The target is a glyoxalase-related protein domain-containing protein from Rhodobacterales.

Target sequence: MTENLPTIAQAKAMAREWRAARQQAGESLRHGAALEHVARQLGFRDWNLCAAMLSQAEAQRYQPGQVVRGRYLSQPFSARVLRATAVEGRVGWVRLELDLEVPVDVVTSQRFSSFRRRVNGVIGPEGFSREQTSDGQPHLVIDP

Starting binder: MSEEQERRLEERFFRVKEGNERRFEEYERRLERMGGEAYAAYSRALQRLERAFIRQMRRIAAALQ

Computed backbone of the complex, before any changes:
Amino acid sequence: MTENLPTIAQAKAMAREWRAARQQAGESLRHGAALEHVARQLGFRDWNLCAAMLSQAEAQRYQPGQVVRGRYLSQPFSARVLRATAVEGRVGWVRLELDLEVPVDVVTSQRFSSFRRRVNGVIGPEGFSREQTSDGQPHLVIDP
Amino acid sequence: MSEEQERRLEERFFRVKEGNERRFEEYERRLERMGGEAYAAYSRALQRLERAFIRQMRRIAAALQ
């Protein structure tokens, strides 16, 4: 049975809130001590182990061989996940390597085309890349 | 736009496209054998390369409309 663990961002927020409450009560408490407190509260020996395990759990929402749908540069696709890895230091972010079932035209002009069958990108917890087109759409979107 | 200017832009488009395709093939081959920090670094480089070439190709294509 897998535990219901927070994201690493949630764990850091828990540490910030706990520290703030203790400081309001007159304690001088370092941020690292707050992280260690939260790690122990979650059942881990220390923060380094806690962070590693939470980051791995974030990456597991995608598995090699899984089919995903989405958009790349506003072009819809269906793709098989070739690789999914956690992004170190970024909670909930996943580096994806995708093999598109049908190549996507990334030029989209009347006279010219250029097709891509592989897409590499990094997406956040909502399934959006940080990078955006000029009209504000994420470069890469993975549907839930 | 003159006929000669148009032909030069078309040639440039295909030159950029071919250069991009060669580099992508090379990067994808290397990426298959990588893990850890090397994989992350190459994946980031591949993303940047692709975006730069797509912008360039789209700019040339737009000039030919």

All structures, and every verdict on whether binding rises, falls or holds, are computed rather than measured.

Q: Does the F13L+E32I+L64R variant outperform the starting binder, our baseline, at binding?

A: No, it is predicted to underperform badly. In the baseline, Phe13 rests against target Val107 and Phe112, while Leu64 meets Phe112 and hydrogen-bonds through its backbone to target Arg111. Binder Glu32 is peripheral. The variant cannot be placed reliably, but a thinner hydrophobic cover and a positive charge near Arg111 may both hurt.

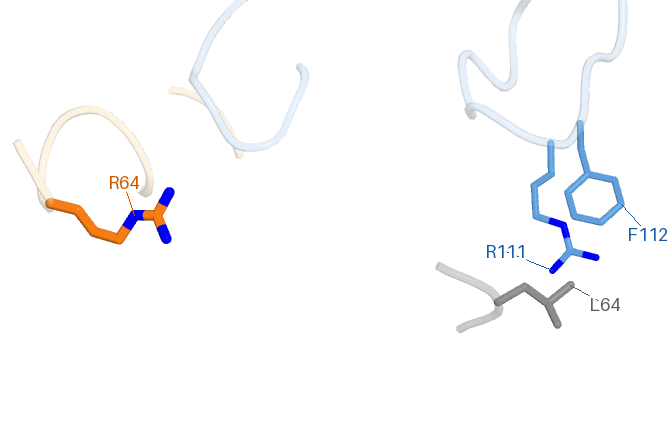
L64R is overlaid on the baseline pose near target Arg111 and Phe112, with the old side chain gray, the new one orange and target residues blue. The close-ups each come from a single predicted structure, whose polar contacts are dashed; the description keeps to bonds found in a majority of the models.

Q: What happens to binding when the binder carries E10F+E50P?

A: Predicted binding deteriorates sharply. Binder Glu10 normally forms a salt bridge with target Arg111, and Glu50 engages target Tyr72 and Arg116. No dependable pose emerges, though phenylalanine cannot pair with a charge and proline probably disrupts the second helix.

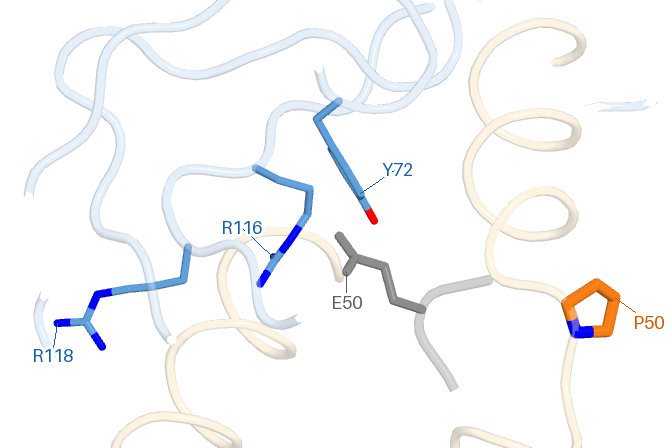
E50P is overlaid on the baseline pose near target Tyr72 and Arg116.

Q: Can you tell me whether E28K+Y39L improves or worsens binding?

A: It greatly worsens predicted binding. Binder Glu28 lies against target Arg118, while Tyr39 touches target Arg83 and Arg95 and hydrogen-bonds to Glu97. The new contacts are uncertain, but lysine could repel Arg118, and leucine lacks tyrosine's reach and hydroxyl.

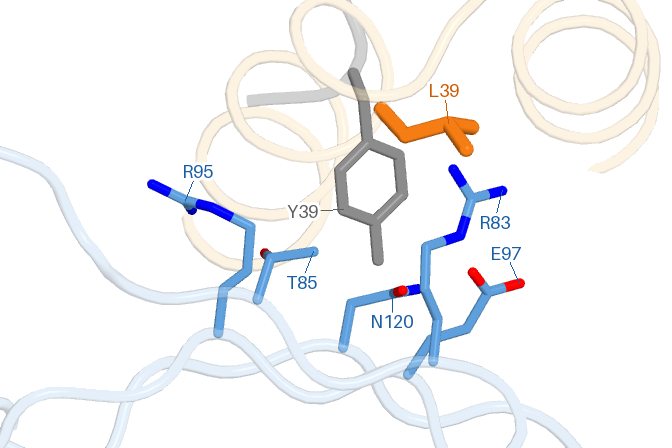
Y39L is overlaid on the baseline pose near target Arg83, Arg95 and Glu97.

Q: Would F14N+L31F+I54V bind less well than the baseline?

A: Yes, far less well in the prediction. Binder Phe31 adds contact with target Glu97 and Asn120, but Asn14 lets go of target Phe112, and Val54 keeps target Leu73 while losing Val106. The lost hydrophobic packing plausibly outweighs the gains.

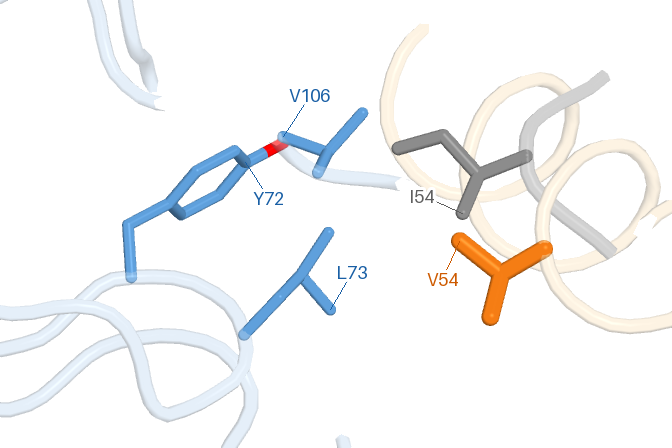
I54V is shown with target Leu73 and Val106.

Q: Does K17L+E50I outperform the baseline?

A: No, it is predicted to fall far short. It replaces binder Lys17, which lies against target Ser114, and Glu50, which bonds to target Tyr72 and Arg116. Greasy side chains may suit these polar surroundings poorly, but without a trustworthy pose the cause stays open.

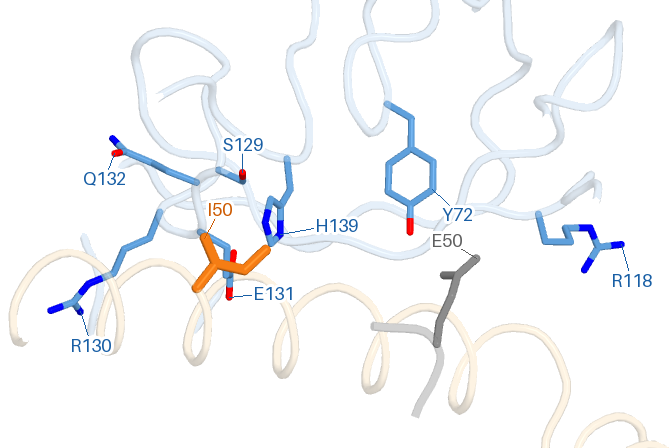
E50I is overlaid on the baseline pose near target Tyr72 and Arg118.

Q: What happens to binding with E6D+L46Y+A61L?

A: It is expected to deteriorate. Binder Asp6 keeps the salt bridge to target Arg111, while Tyr46 and Leu61, at formerly marginal positions, hydrogen-bond to target Arg116 and press on Phe112, respectively. Binder Met57 loses target Ser114, but otherwise the contacts offer little explanation.

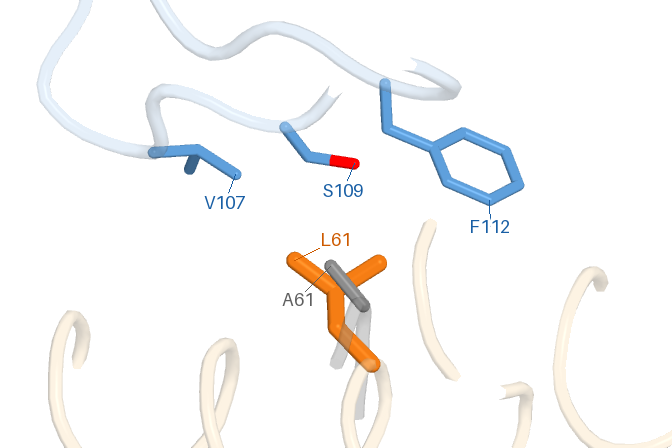
A61L is shown with target Val107, Ser109 and Phe112.

Q: Does R51I improve or worsen binding?

A: It improves predicted binding and joins the baseline. On the binder's second helix, Arg51 touches target His139; isoleucine keeps that contact and adds Leu73. A branched hydrophobic side chain seems to suit this patch better than a long, charged one.

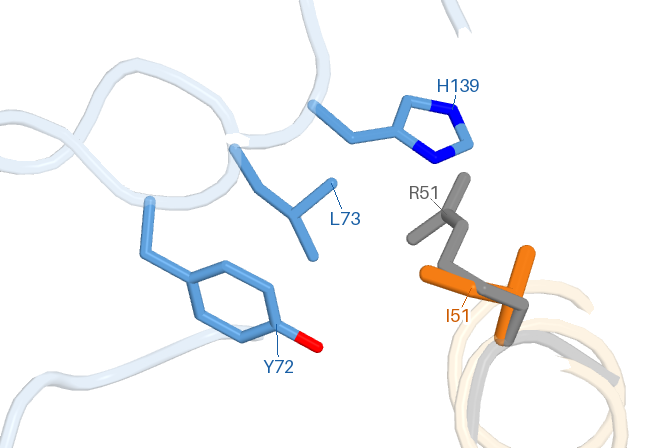
R51I is shown with target Leu73 and His139.

Q: Would E10Y bind less well than this baseline?

A: Yes, its computed binding is weaker. Binder Tyr10 leans on target Phe112 but gives up the salt bridge to Arg111, and binder Lys17 loses a hydrogen bond to the backbone of target Ser113. Charge pairing appears more valuable here than an added ring.

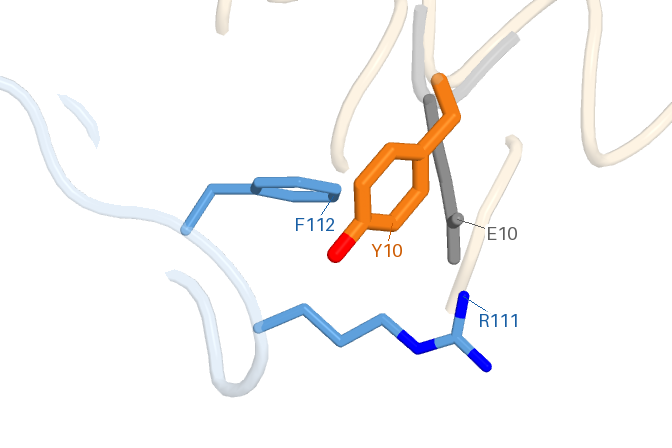
E10Y is shown with target Arg111 and Phe112.

Q: Does E28D+L31W+E37K outperform the baseline?

A: Yes, it is predicted to, and all three substitutions carry forward. Binder Trp31 keeps the backbone hydrogen bond to target Arg83 and spreads its broad ring over Leu82, Arg83 and Glu97. Binder Asp28 adds a salt bridge to target Arg118, and Lys37 removes a like-charge pairing with target Glu88. Any of these could help; this trial cannot separate them.

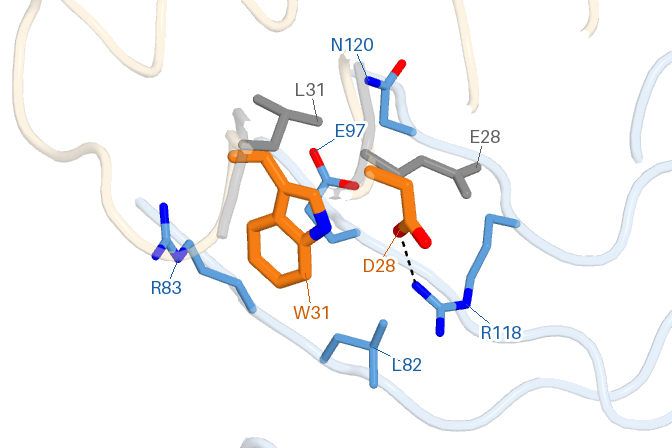
L31W and E28D are shown with target Leu82, Arg83, Glu97 and Arg118.

Q: What happens to binding when the binder carries E10K+M34F+R55A?

A: Modelled binding deteriorates severely, leaving no reliable pose. In the baseline, Met34 bonds to target Arg83 through the backbone, and Arg55 only grazes target Gln132 and His139. The likeliest suspect is binder Lys10, which could turn attraction to target Arg111 into repulsion.

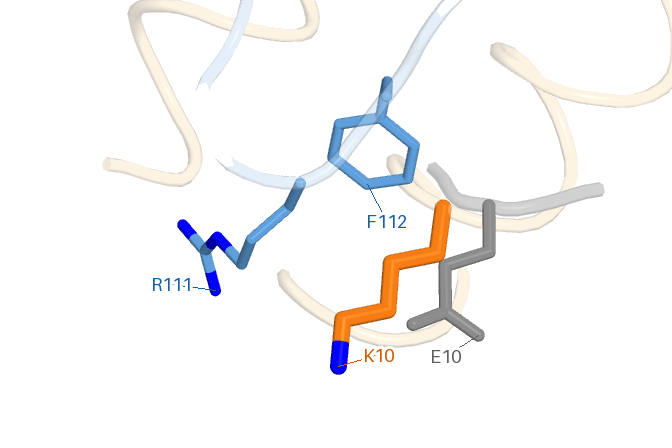
E10K is shown with target Arg111 and Phe112.

Q: Can you tell me whether F14Y+L46H improves or worsens binding?

A: It improves predicted binding, so both substitutions enter the baseline. Like their predecessors, binder Tyr14 sits against target Phe112 and His46 merely brushes target Asn120. Elsewhere, binder Phe24 gains contact with target Arg116 and binder Ser43 gains a backbone hydrogen bond to Asn120, so the benefit may be indirect.

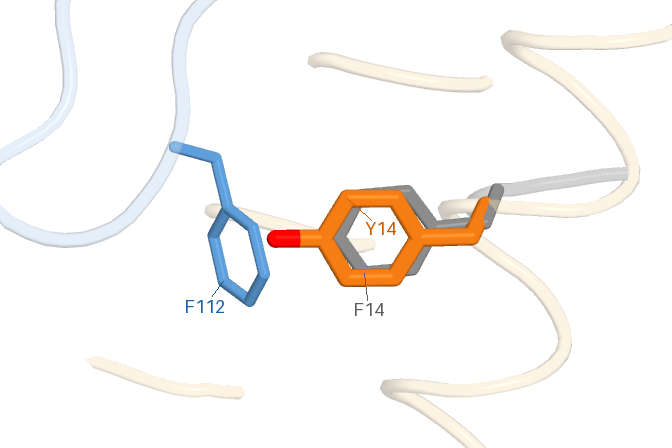
F14Y is shown with target Phe112.

Q: Would A40E+I54V+R58Y bind less well than the baseline?

A: Yes, less well, as modelled. Binder Glu40 gains a salt bridge to target Arg95, and Val54 still reaches target Leu73 and Val106. However, binder Tyr58 lacks arginine's hydrogen bond to the Val106 backbone, and Met57 slips off target Ser114, which may loosen this end of the helix.

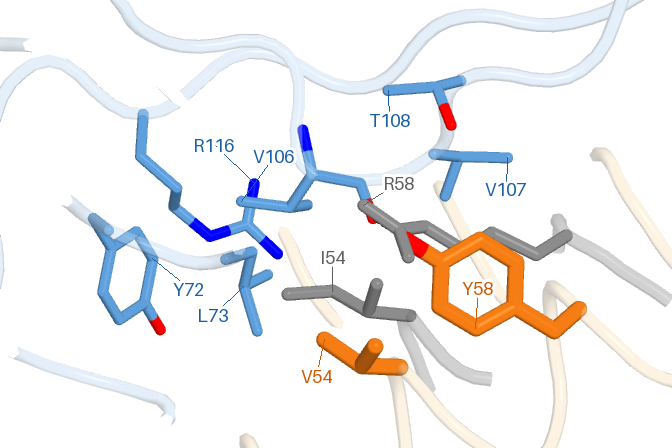
I54V and R58Y are shown with target Leu73, Val106 and Thr108.

Q: Does W31L outperform the baseline?

A: No, it is predicted to underperform. Binder Leu31 touches target Glu97 and makes a backbone hydrogen bond to Arg83, but no longer covers Leu82 and Arg83. Because this reversal stands alone, it indicates that tryptophan itself contributes, probably through its larger surface.

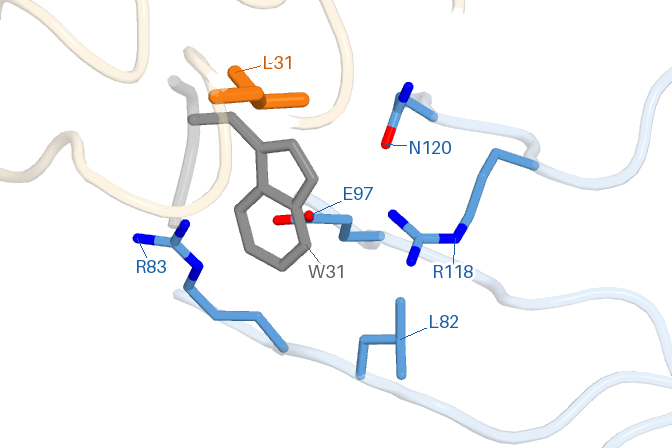
W31L is shown with target Leu82, Arg83 and Glu97.

Q: What happens to binding with D28N?

A: Predicted binding stays about level, and the baseline keeps Asp28. Neutral asparagine loses the salt bridge and only skims target Arg118, suggesting that this charge pair adds little.

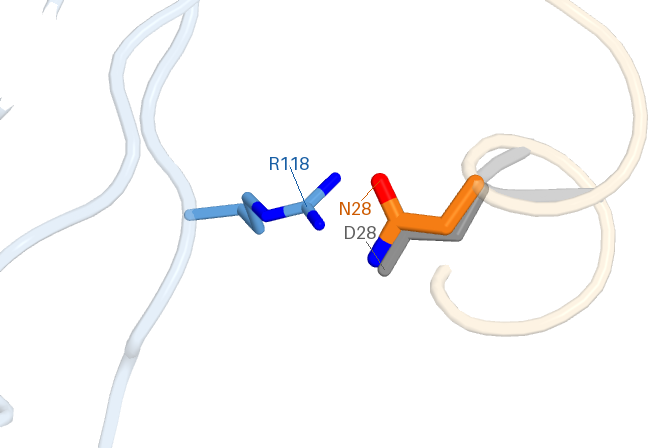
D28N is shown with target Arg118.

Q: Does E50G improve or worsen binding?

A: Neither; it looks neutral in the prediction and is not adopted. Glycine abandons binder Glu50's packing and salt bridge with target Arg116, while binder Gln47 gains a hydrogen bond to target Glu131. The earlier setbacks involving position 50 may therefore reflect proline and isoleucine themselves, or their companion substitutions, more than the missing glutamate.

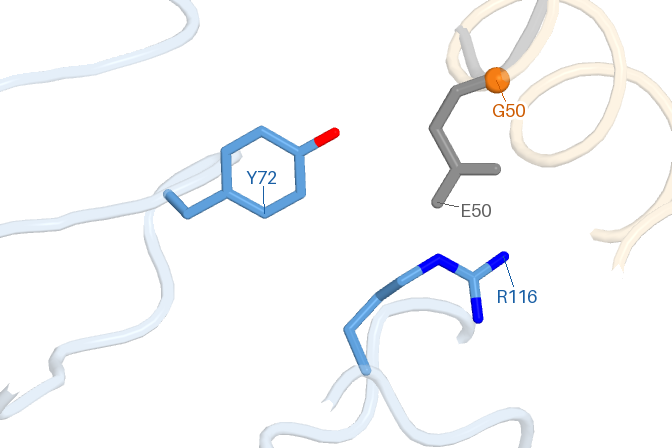
E50G is shown with target Tyr72 and Arg116.

Q: Would Q47H bind less well than the baseline?

A: No, it is expected to bind about as well, and Gln47 stays. Histidine trades a hydrogen bond to target Tyr72 for bonds to target His139 and the Asn120 backbone, apparently an even exchange.

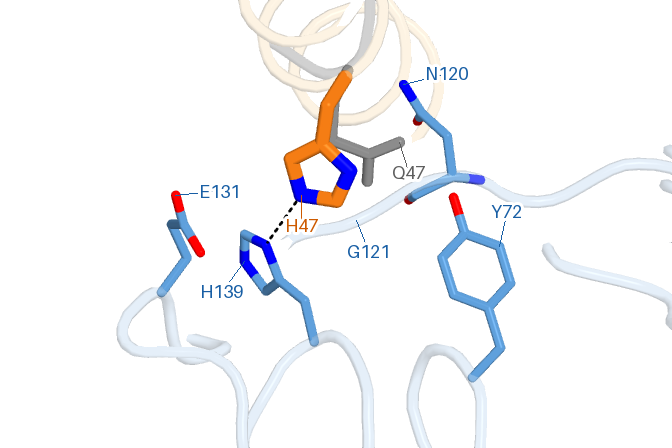
Q47H is shown with target Tyr72, Asn120 and His139.

The best design carries F14Y+E28D+L31W+E37K+L46H+R51I and is predicted to bind far better than the starting binder, with a confidently modelled interface.

Final binder: MSEEQERRLEERFYRVKEGNERRFEEYDRRWERMGGKAYAAYSRAHQRLEIAFIRQMRRIAAALQ

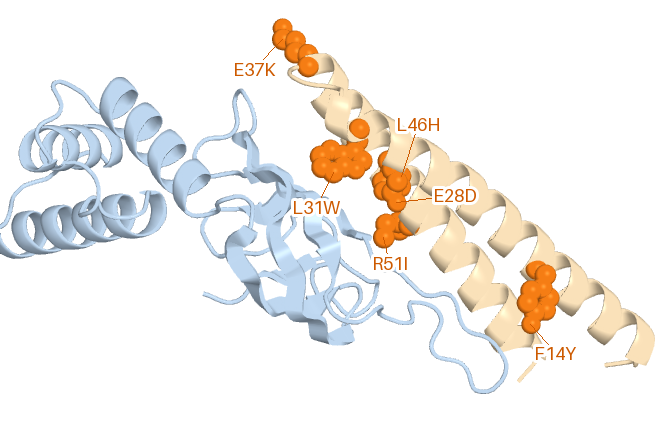
The final complex shows the target in pale blue and the binder in pale orange, with substituted side chains as orange spheres.

The predictions favor a binder that covers three target patches. Around target Val107 and Phe112, they favor aromatic binder residues at 13 and 14 and hydrophobic Met57 and Leu64, with an acid at 10 facing target Arg111. At target Leu73, Val106 and His139, the best design places isoleucines 51 and 54, with Arg58 bonding to the target backbone. At target Leu82, Arg83 and Glu97, it places broad Trp31 beside hydrogen-bonding Tyr39. Single substitutions support binder Glu10, Trp31 and Ile51; the other preferences are inferred from contacts and combined changes.

Binder positions 28, 47 and 50 each tolerate a change, so not every modelled salt bridge or hydrogen bond is essential. The predictions argue against removing the acid at 10 or shrinking Trp31 and, more tentatively, against trimming other hydrophobic contacts, adding positive charges beside target arginines, or putting proline within a helix.